# Editing a minibinder against an Asp23/Gls24 family protein

Look first at a phenylalanine in one of the target's loops, the only one in our binding site. The rest of the site spans strands, a helix and other loops. The target is an Asp23/Gls24 family envelope stress response protein from Streptomonospora.

Here is the target: MTADDEAGPRPPADDAAAEARRIAERVRGVPGVVRLSAGPFGTVATPGPGGRVDGVAVRGSGVEVGVVVLLGRPIPDVADEVRETVLAAVGGGGGREVHVSVEDLAEEGSGVAT

And here is our starting minibinder, 73 residues long: GPGIRLYYDTNSGRFVIEPVGGPESEEAARELREEARDMLEQLDEMEDLREQARLFRKLRRELRRLIRRLARR

Predicted structure:
């Protein structure tokens, strides 16, 4: 897979996907996050080796993260914790914008919508 | 047809309707925000989290219906 792995400047593509995976792992650990969400049109995502990282879009100007939140805590509280988690992962807002969207709400013991 | 997302946005601190795609989606989003103004305000003000989830899903269903109507114009 050498040619496909290096279909352009290597550092930016590897950096974006690796960063997206780190962010995704940390966001999954936030209490109240059921899962990451790429949104209804799949636009919140980062392509990379080994597959797309859904729910985290790492771009040159910033990062967007989509989540599904479990009811039980106020939605703003969970979303703000996700935002702070992402800021910590990207180096404390060194000029990069962070945008978190809560794409759906889930209830315990019910089907989770995306 | 126009692409529309409904979600809670940390930047504004509100539930929002946003376009996905080009000018057709932007026009649709503008119209849908006006038509859904009362429901968006109810979502932002709703204290009962279970009722908030029900209203969110109701609004999402209504937006899909309205988008289909707009796409037939």

Every structure and binding effect we discuss is computed, not measured. We compare each mutant with the incumbent, the best design so far, and carry its edits forward only if it comes out ahead.

## 1. Gln52Glu

We begin in the binder's second helix with Gln52Glu. The glutamine only grazes target Ile75.

The mutant scores below the incumbent. Glutamate makes the same glancing contact, so contacts don't explain the drop, though a charge beside a hydrophobic side chain may be costly.

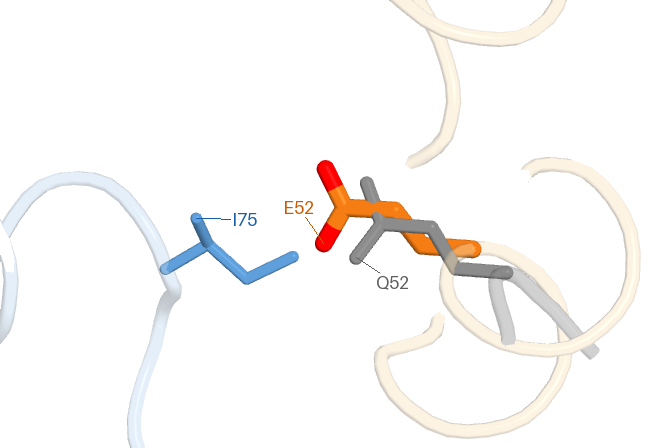
Gln52Glu is shown beside target Ile75, with the old side chain gray, the new one orange and the target blue. Each close-up shows one of several predicted models, with close polar atoms joined by dashes; only those that persist from model to model count as bonds in the text.

## 2. Phe56Ile

Phe56Ile replaces a ring that rests against target Asp104 and Leu105.

Predicted affinity falls. Isoleucine keeps Leu105 but loses Asp104, and elsewhere binder Arg5 comes off target Phe41. The smaller, branched side chain probably cannot cover the surface that the ring does.

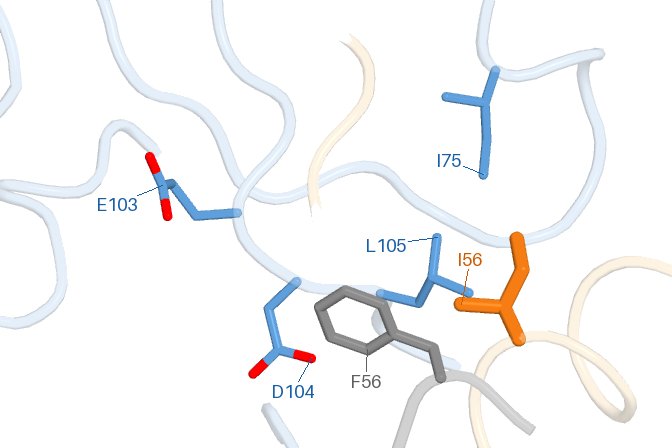
Phe56Ile appears with target Ile75, Glu103, Asp104 and Leu105.

## 3. Val20Met

Now to that loop phenylalanine, target Phe41. Val20Met lengthens a binder loop residue that leans on it.

This mutant underperforms in silico. Methionine retains Phe41 and also reaches target Thr43, but the added contact may not repay the cost of ordering a flexible chain.

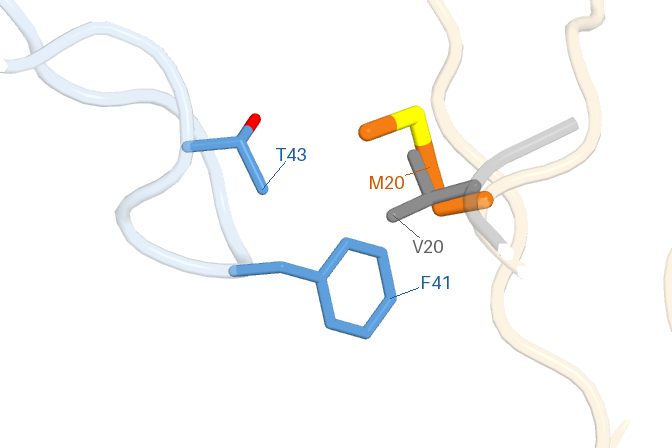
Val20Met is drawn with target Phe41 and Thr43.

## 4. Leu49Glu and Arg60Gln

Leu49Glu and Arg60Gln both lie in the second helix. The leucine touches target Gly72, and the arginine forms a salt bridge with target Asp104.

Together they are predicted to be harmless, and the incumbent stays. Glu49 lies against target Arg73 and Pro74, while Gln60 merely brushes Glu103 and Asp104. Perhaps the new packing offsets the lost bridge, or perhaps neither matters much.

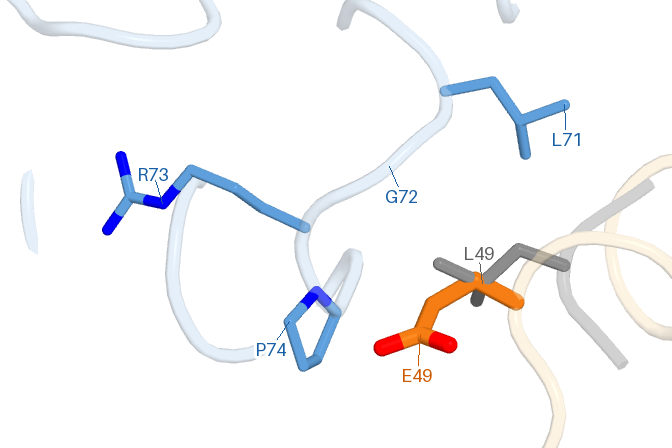
Leu49Glu is shown with target Leu71, Gly72, Arg73 and Pro74.

## 5. Tyr7Gln

On the binder's first strand, Tyr7Gln replaces a ring lying across target His99, Ser101 and Glu103.

The edit is predicted to be harmful. Glutamine holds only Ser101. Binder Arg5 loses target Phe41 and its bridge to Glu103, and binder Tyr8 loses target Ile75. New contacts form, from binder Thr10 to target Arg83 and binder Gln52 to Ile75. Such scattered changes suggest that the ring helps seat the whole strand.

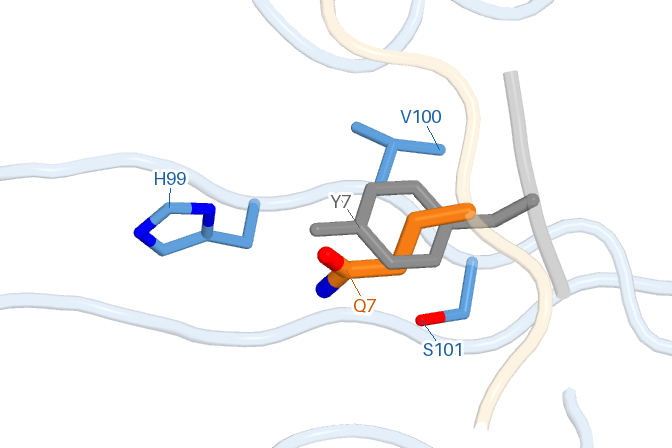
Tyr7Gln appears with target His99, Val100 and Ser101, the old binder overlaid on the new pose.

## 6. Leu49Lys and Arg60Glu

Leu49Lys puts a positive charge where leucine meets target Gly72, and Arg60Glu reverses the charge that pairs with target Asp104.

The pair scores below the incumbent. Lys49 contacts target Leu71, Gly72 and Arg73 and hydrogen-bonds to the Gly72 backbone, and binder Gln52 settles against target Ile75. But Glu60 sits near the like-charged Asp104. Repulsion is a plausible cause, although we cannot separate the edits.

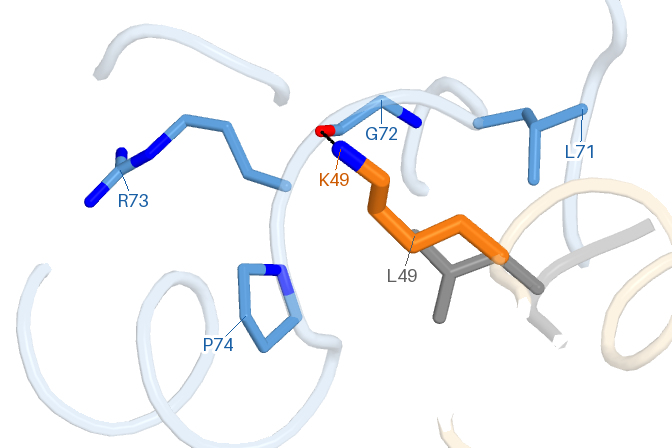
Leu49Lys is drawn with target Leu71, Gly72, Arg73 and Pro74.

## 7. Arg57Lys

Arg57Lys exchanges one positive residue for another in the second helix. The arginine bridges to target Asp104 and hydrogen-bonds to the backbone of Leu105.

Predicted affinity rises, and this mutant becomes the incumbent. Curiously, lysine only skims those residues here, so the contacts leave the gain unexplained. Later models carrying Lys57 do show both interactions, a reason not to overread one structure.

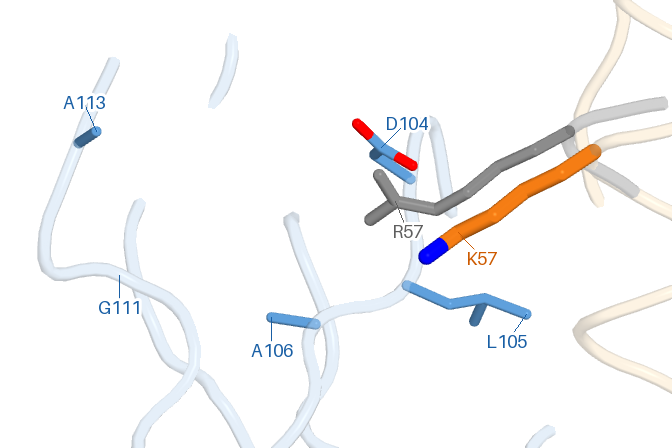
Arg57Lys is shown with target Asp104, Leu105, Ala106, Gly111 and Ala113.

## 8. Gln42Glu

Gln42Glu adds a charge to the first helix, at a position with no lasting target contact.

The mutant scores about level with the incumbent and is set aside. Glutamate finds no steady partner either, which is presumably why its charge matters little.

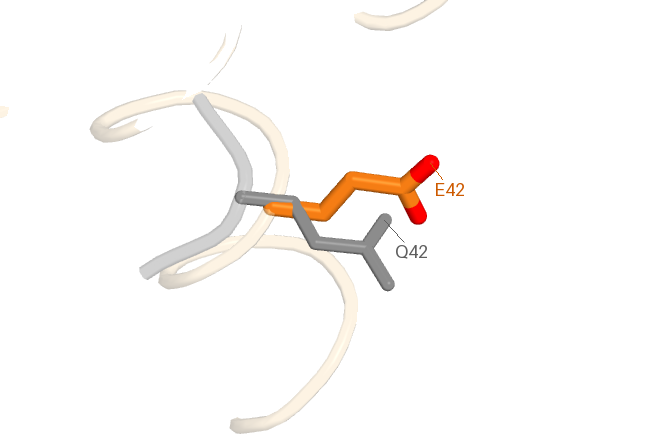
Gln42Glu appears with no target residue near enough to draw.

## 9. Asn11Tyr

Asn11Tyr enlarges a binder loop residue that sits against target His99.

Predicted affinity is essentially unchanged, so asparagine stays. Tyrosine touches the same histidine, and binder Arg50 picks up target Leu71. The larger ring apparently finds little extra to hold.

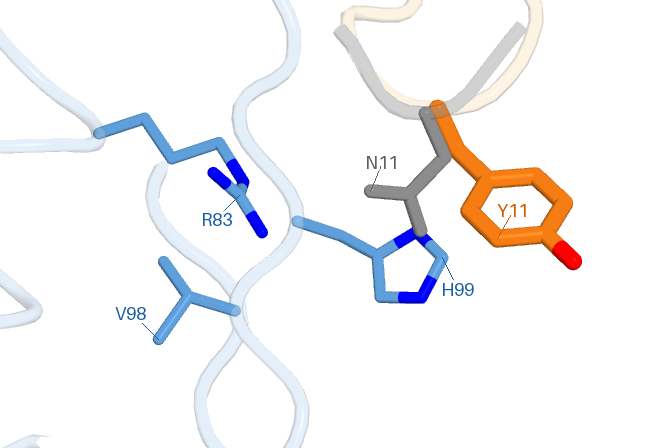
Asn11Tyr is drawn with target Arg83, Val98 and His99.

## 10. Gly3Phe and Tyr8Ile

Gly3Phe adds a ring to a loop position that grazes target Phe41. Tyr8Ile replaces a strand residue nestled against target Ile75, Pro76, Ala79 and Val102, its backbone hydrogen-bonded to that of Val102.

This mutant scores far below the incumbent. Its placement on the target is too uncertain for us to read contacts. Losing the tyrosine's broad packing seems the likeliest cause, but the glycine edit could contribute.

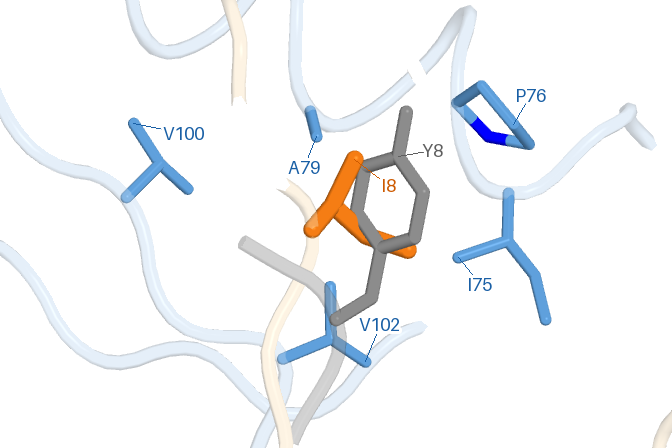
Tyr8Ile is shown with target Ile75, Pro76, Ala79, Val100 and Val102.

## 11. Thr10Asn

Thr10Asn falls in the loop after the first strand. Threonine contacts target Ala79 and Val100, hydrogen-bonding to the Val100 backbone through both its own backbone and its side chain.

The mutant outperforms the incumbent in silico, so Asn10 joins Lys57. Asparagine preserves the packing and backbone pairing, but its side chain bonds to target Asp80 instead. That carboxylate, a good acceptor for an amide, may account for the gain.

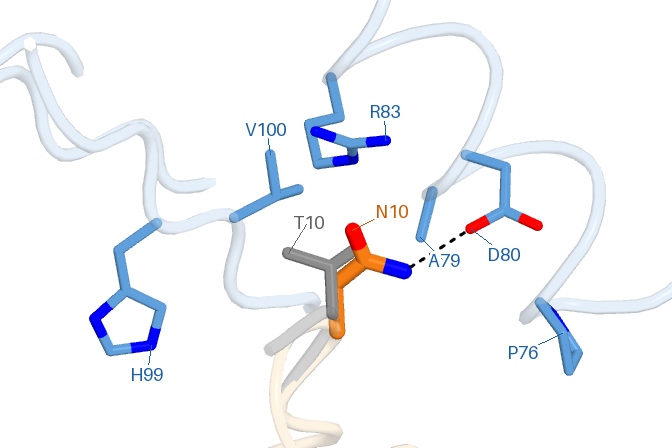
Thr10Asn appears with target Pro76, Ala79, Asp80, Arg83, His99 and Val100.

## 12. Gly3Lys and Tyr7Phe

Gly3Lys gives a long side chain to the position at the fringe of target Phe41. Tyr7Phe removes the hydroxyl from a ring now resting on target Ser101 and Glu103.

The combination is predicted to be helpful, and both edits enter the incumbent. Lys3 lies against Phe41, while Phe7 keeps the tyrosine's contacts. Lysine's hydrocarbon stretch and positive tip can both suit an aromatic face, but either edit could be responsible.

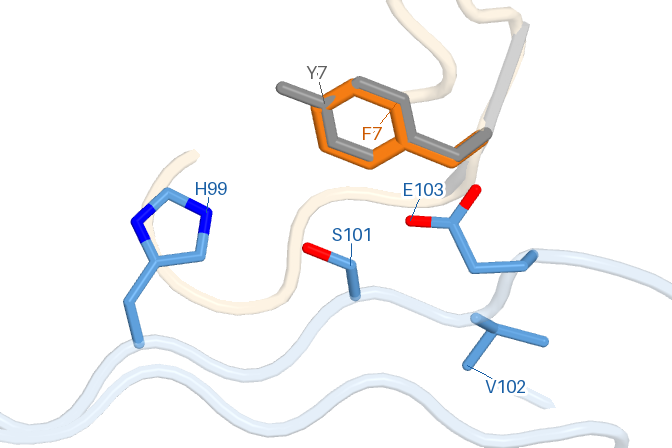
Tyr7Phe is drawn with target His99, Ser101, Val102 and Glu103.

## 13. Leu49Thr and Arg60Lys

Leu49Thr shortens a residue that by now spans target Gly72, Arg73 and Pro74. Arg60Lys alters a salt-bridge partner of target Asp104.

We see no clear change in silico, and keep neither. Threonine trades the packing for a hydrogen bond to the Gly72 backbone, and lysine maintains the bridge. These look like roughly even exchanges.

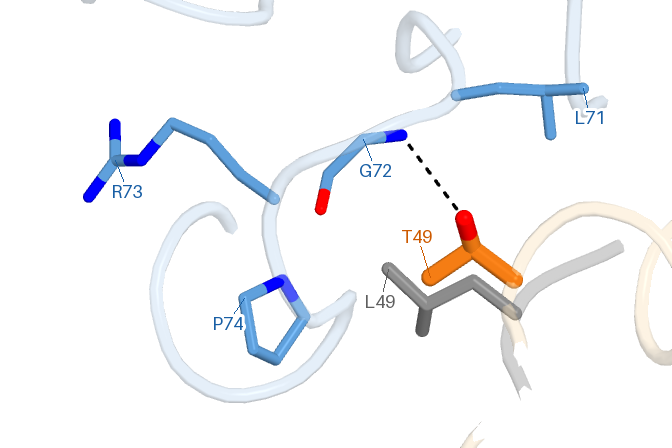
Leu49Thr is shown with target Leu71, Gly72, Arg73 and Pro74.

## 14. Ile4Val and Leu6Phe

Back on the first strand, we have Ile4Val and Leu6Phe. The isoleucine hardly reaches target Pro40 and Phe41, and the leucine just brushes target Glu103.

Predicted affinity holds steady, and the incumbent remains. Both new side chains stay marginal, while binder Leu49 gains target Leu71 and loses Pro74. The edited side chains probably contribute little to the interface.

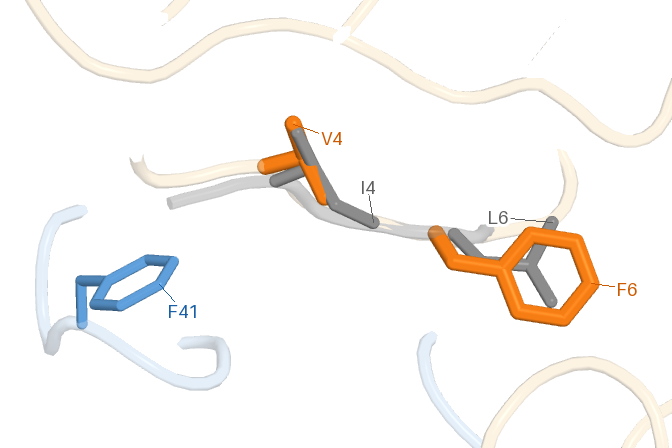
Ile4Val and Leu6Phe appear with target Phe41.

## 15. Ala53Gly

Ala53Gly removes a methyl group in the second helix that touches target Leu71 and Leu105.

The edit is predicted to be harmless, but is not carried forward. Glycine scarcely reaches either leucine, suggesting that this small contact is dispensable.

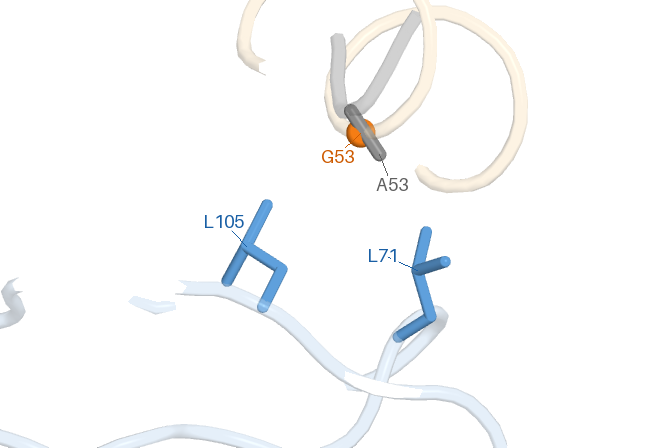
Ala53Gly is drawn with target Leu71 and Leu105.

## 16. Lys57Leu and Arg60Gln

Lys57Leu and Arg60Gln neutralize residues that both bridge to target Asp104 in the incumbent. The lysine also hydrogen-bonds to the backbone of target Leu105.

The mutant underperforms in silico. Leu57 rests on Leu105 and Gln60 bonds to the backbone of target Glu103, but the bridges are gone. Binder Arg5 also loses target Glu64, and binder Leu49 loses target Gly72 and Arg73. Since Arg60Gln is tolerated in mutant 4, where position 57 is still positive, Asp104 may need some positive charge nearby.

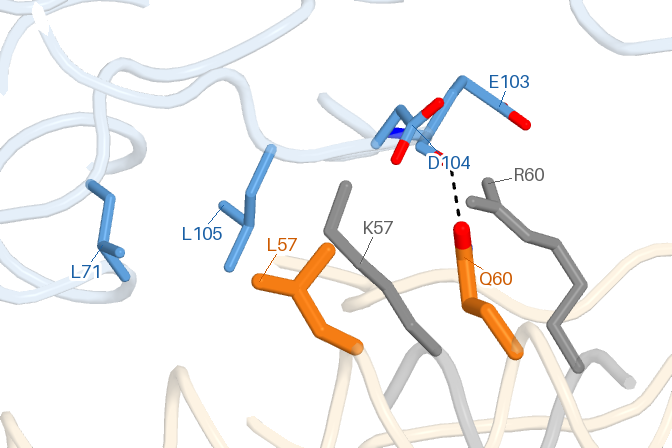
Lys57Leu and Arg60Gln are shown with target Leu71, Glu103, Asp104 and Leu105.

## 17. Ala36Leu

Ala36Leu adds bulk to the first helix, where alanine has no consistent contact with the target.

The mutant scores about the same as the incumbent and is not kept. Binder Leu49 slips off target Pro74, but Leu36 itself stays out of the interface, which likely explains the indifference.

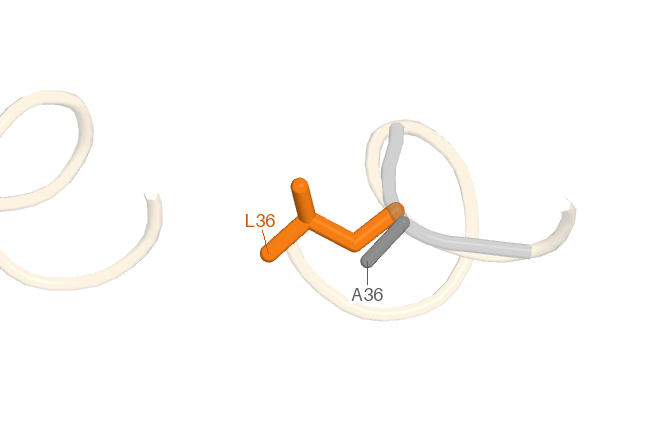
Ala36Leu appears without target residues, none being close enough to draw.

## What this target wants

The best design overall is mutant 12, carrying Gly3Lys, Tyr7Phe, Thr10Asn and Arg57Lys. It scores far above the start in silico, with a confidently predicted interface.

Here is its sequence: GPKIRLFYDNNSGRFVIEPVGGPESEEAARELREEARDMLEQLDEMEDLREQARLFKKLRRELRRLIRRLARR

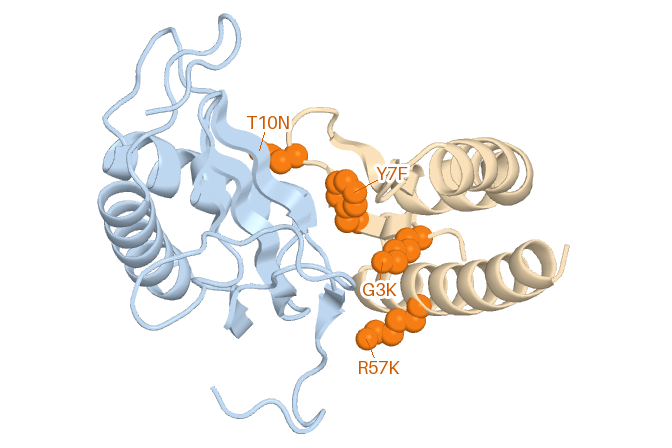
The whole final complex shows the target in pale blue and the binder in pale orange, with side chains that differ from the start as orange spheres.

The predictions favor a binder that pairs its backbone with target Val102 and Val100, through positions 8 and 10. They favor an aromatic ring at 7, tyrosine at 8 against the target's helix, and asparagine at 10 reaching target Asp80. Around target Phe41, the best design places lysine at 3, a compact valine at 20, and the unedited Arg5, which also bridges to target Glu64 and Glu103. Our evidence for Tyr8, for Lys3 and for phenylalanine over tyrosine at 7 comes from paired edits.

On the binder's second helix, the predictions favor phenylalanine at 56 over target Asp104 and Leu105, with positive charge nearby, preferably lysine at 57 and arginine or lysine at 60. Binder positions 4, 6, 11, 36, 42, 49 and 53 appear more forgiving.

They argue against replacing the rings at 7, 8 or 56 with smaller side chains, against methionine at 20 or glutamate at 52, and against facing target Asp104 with an acid or leaving it without a positive partner.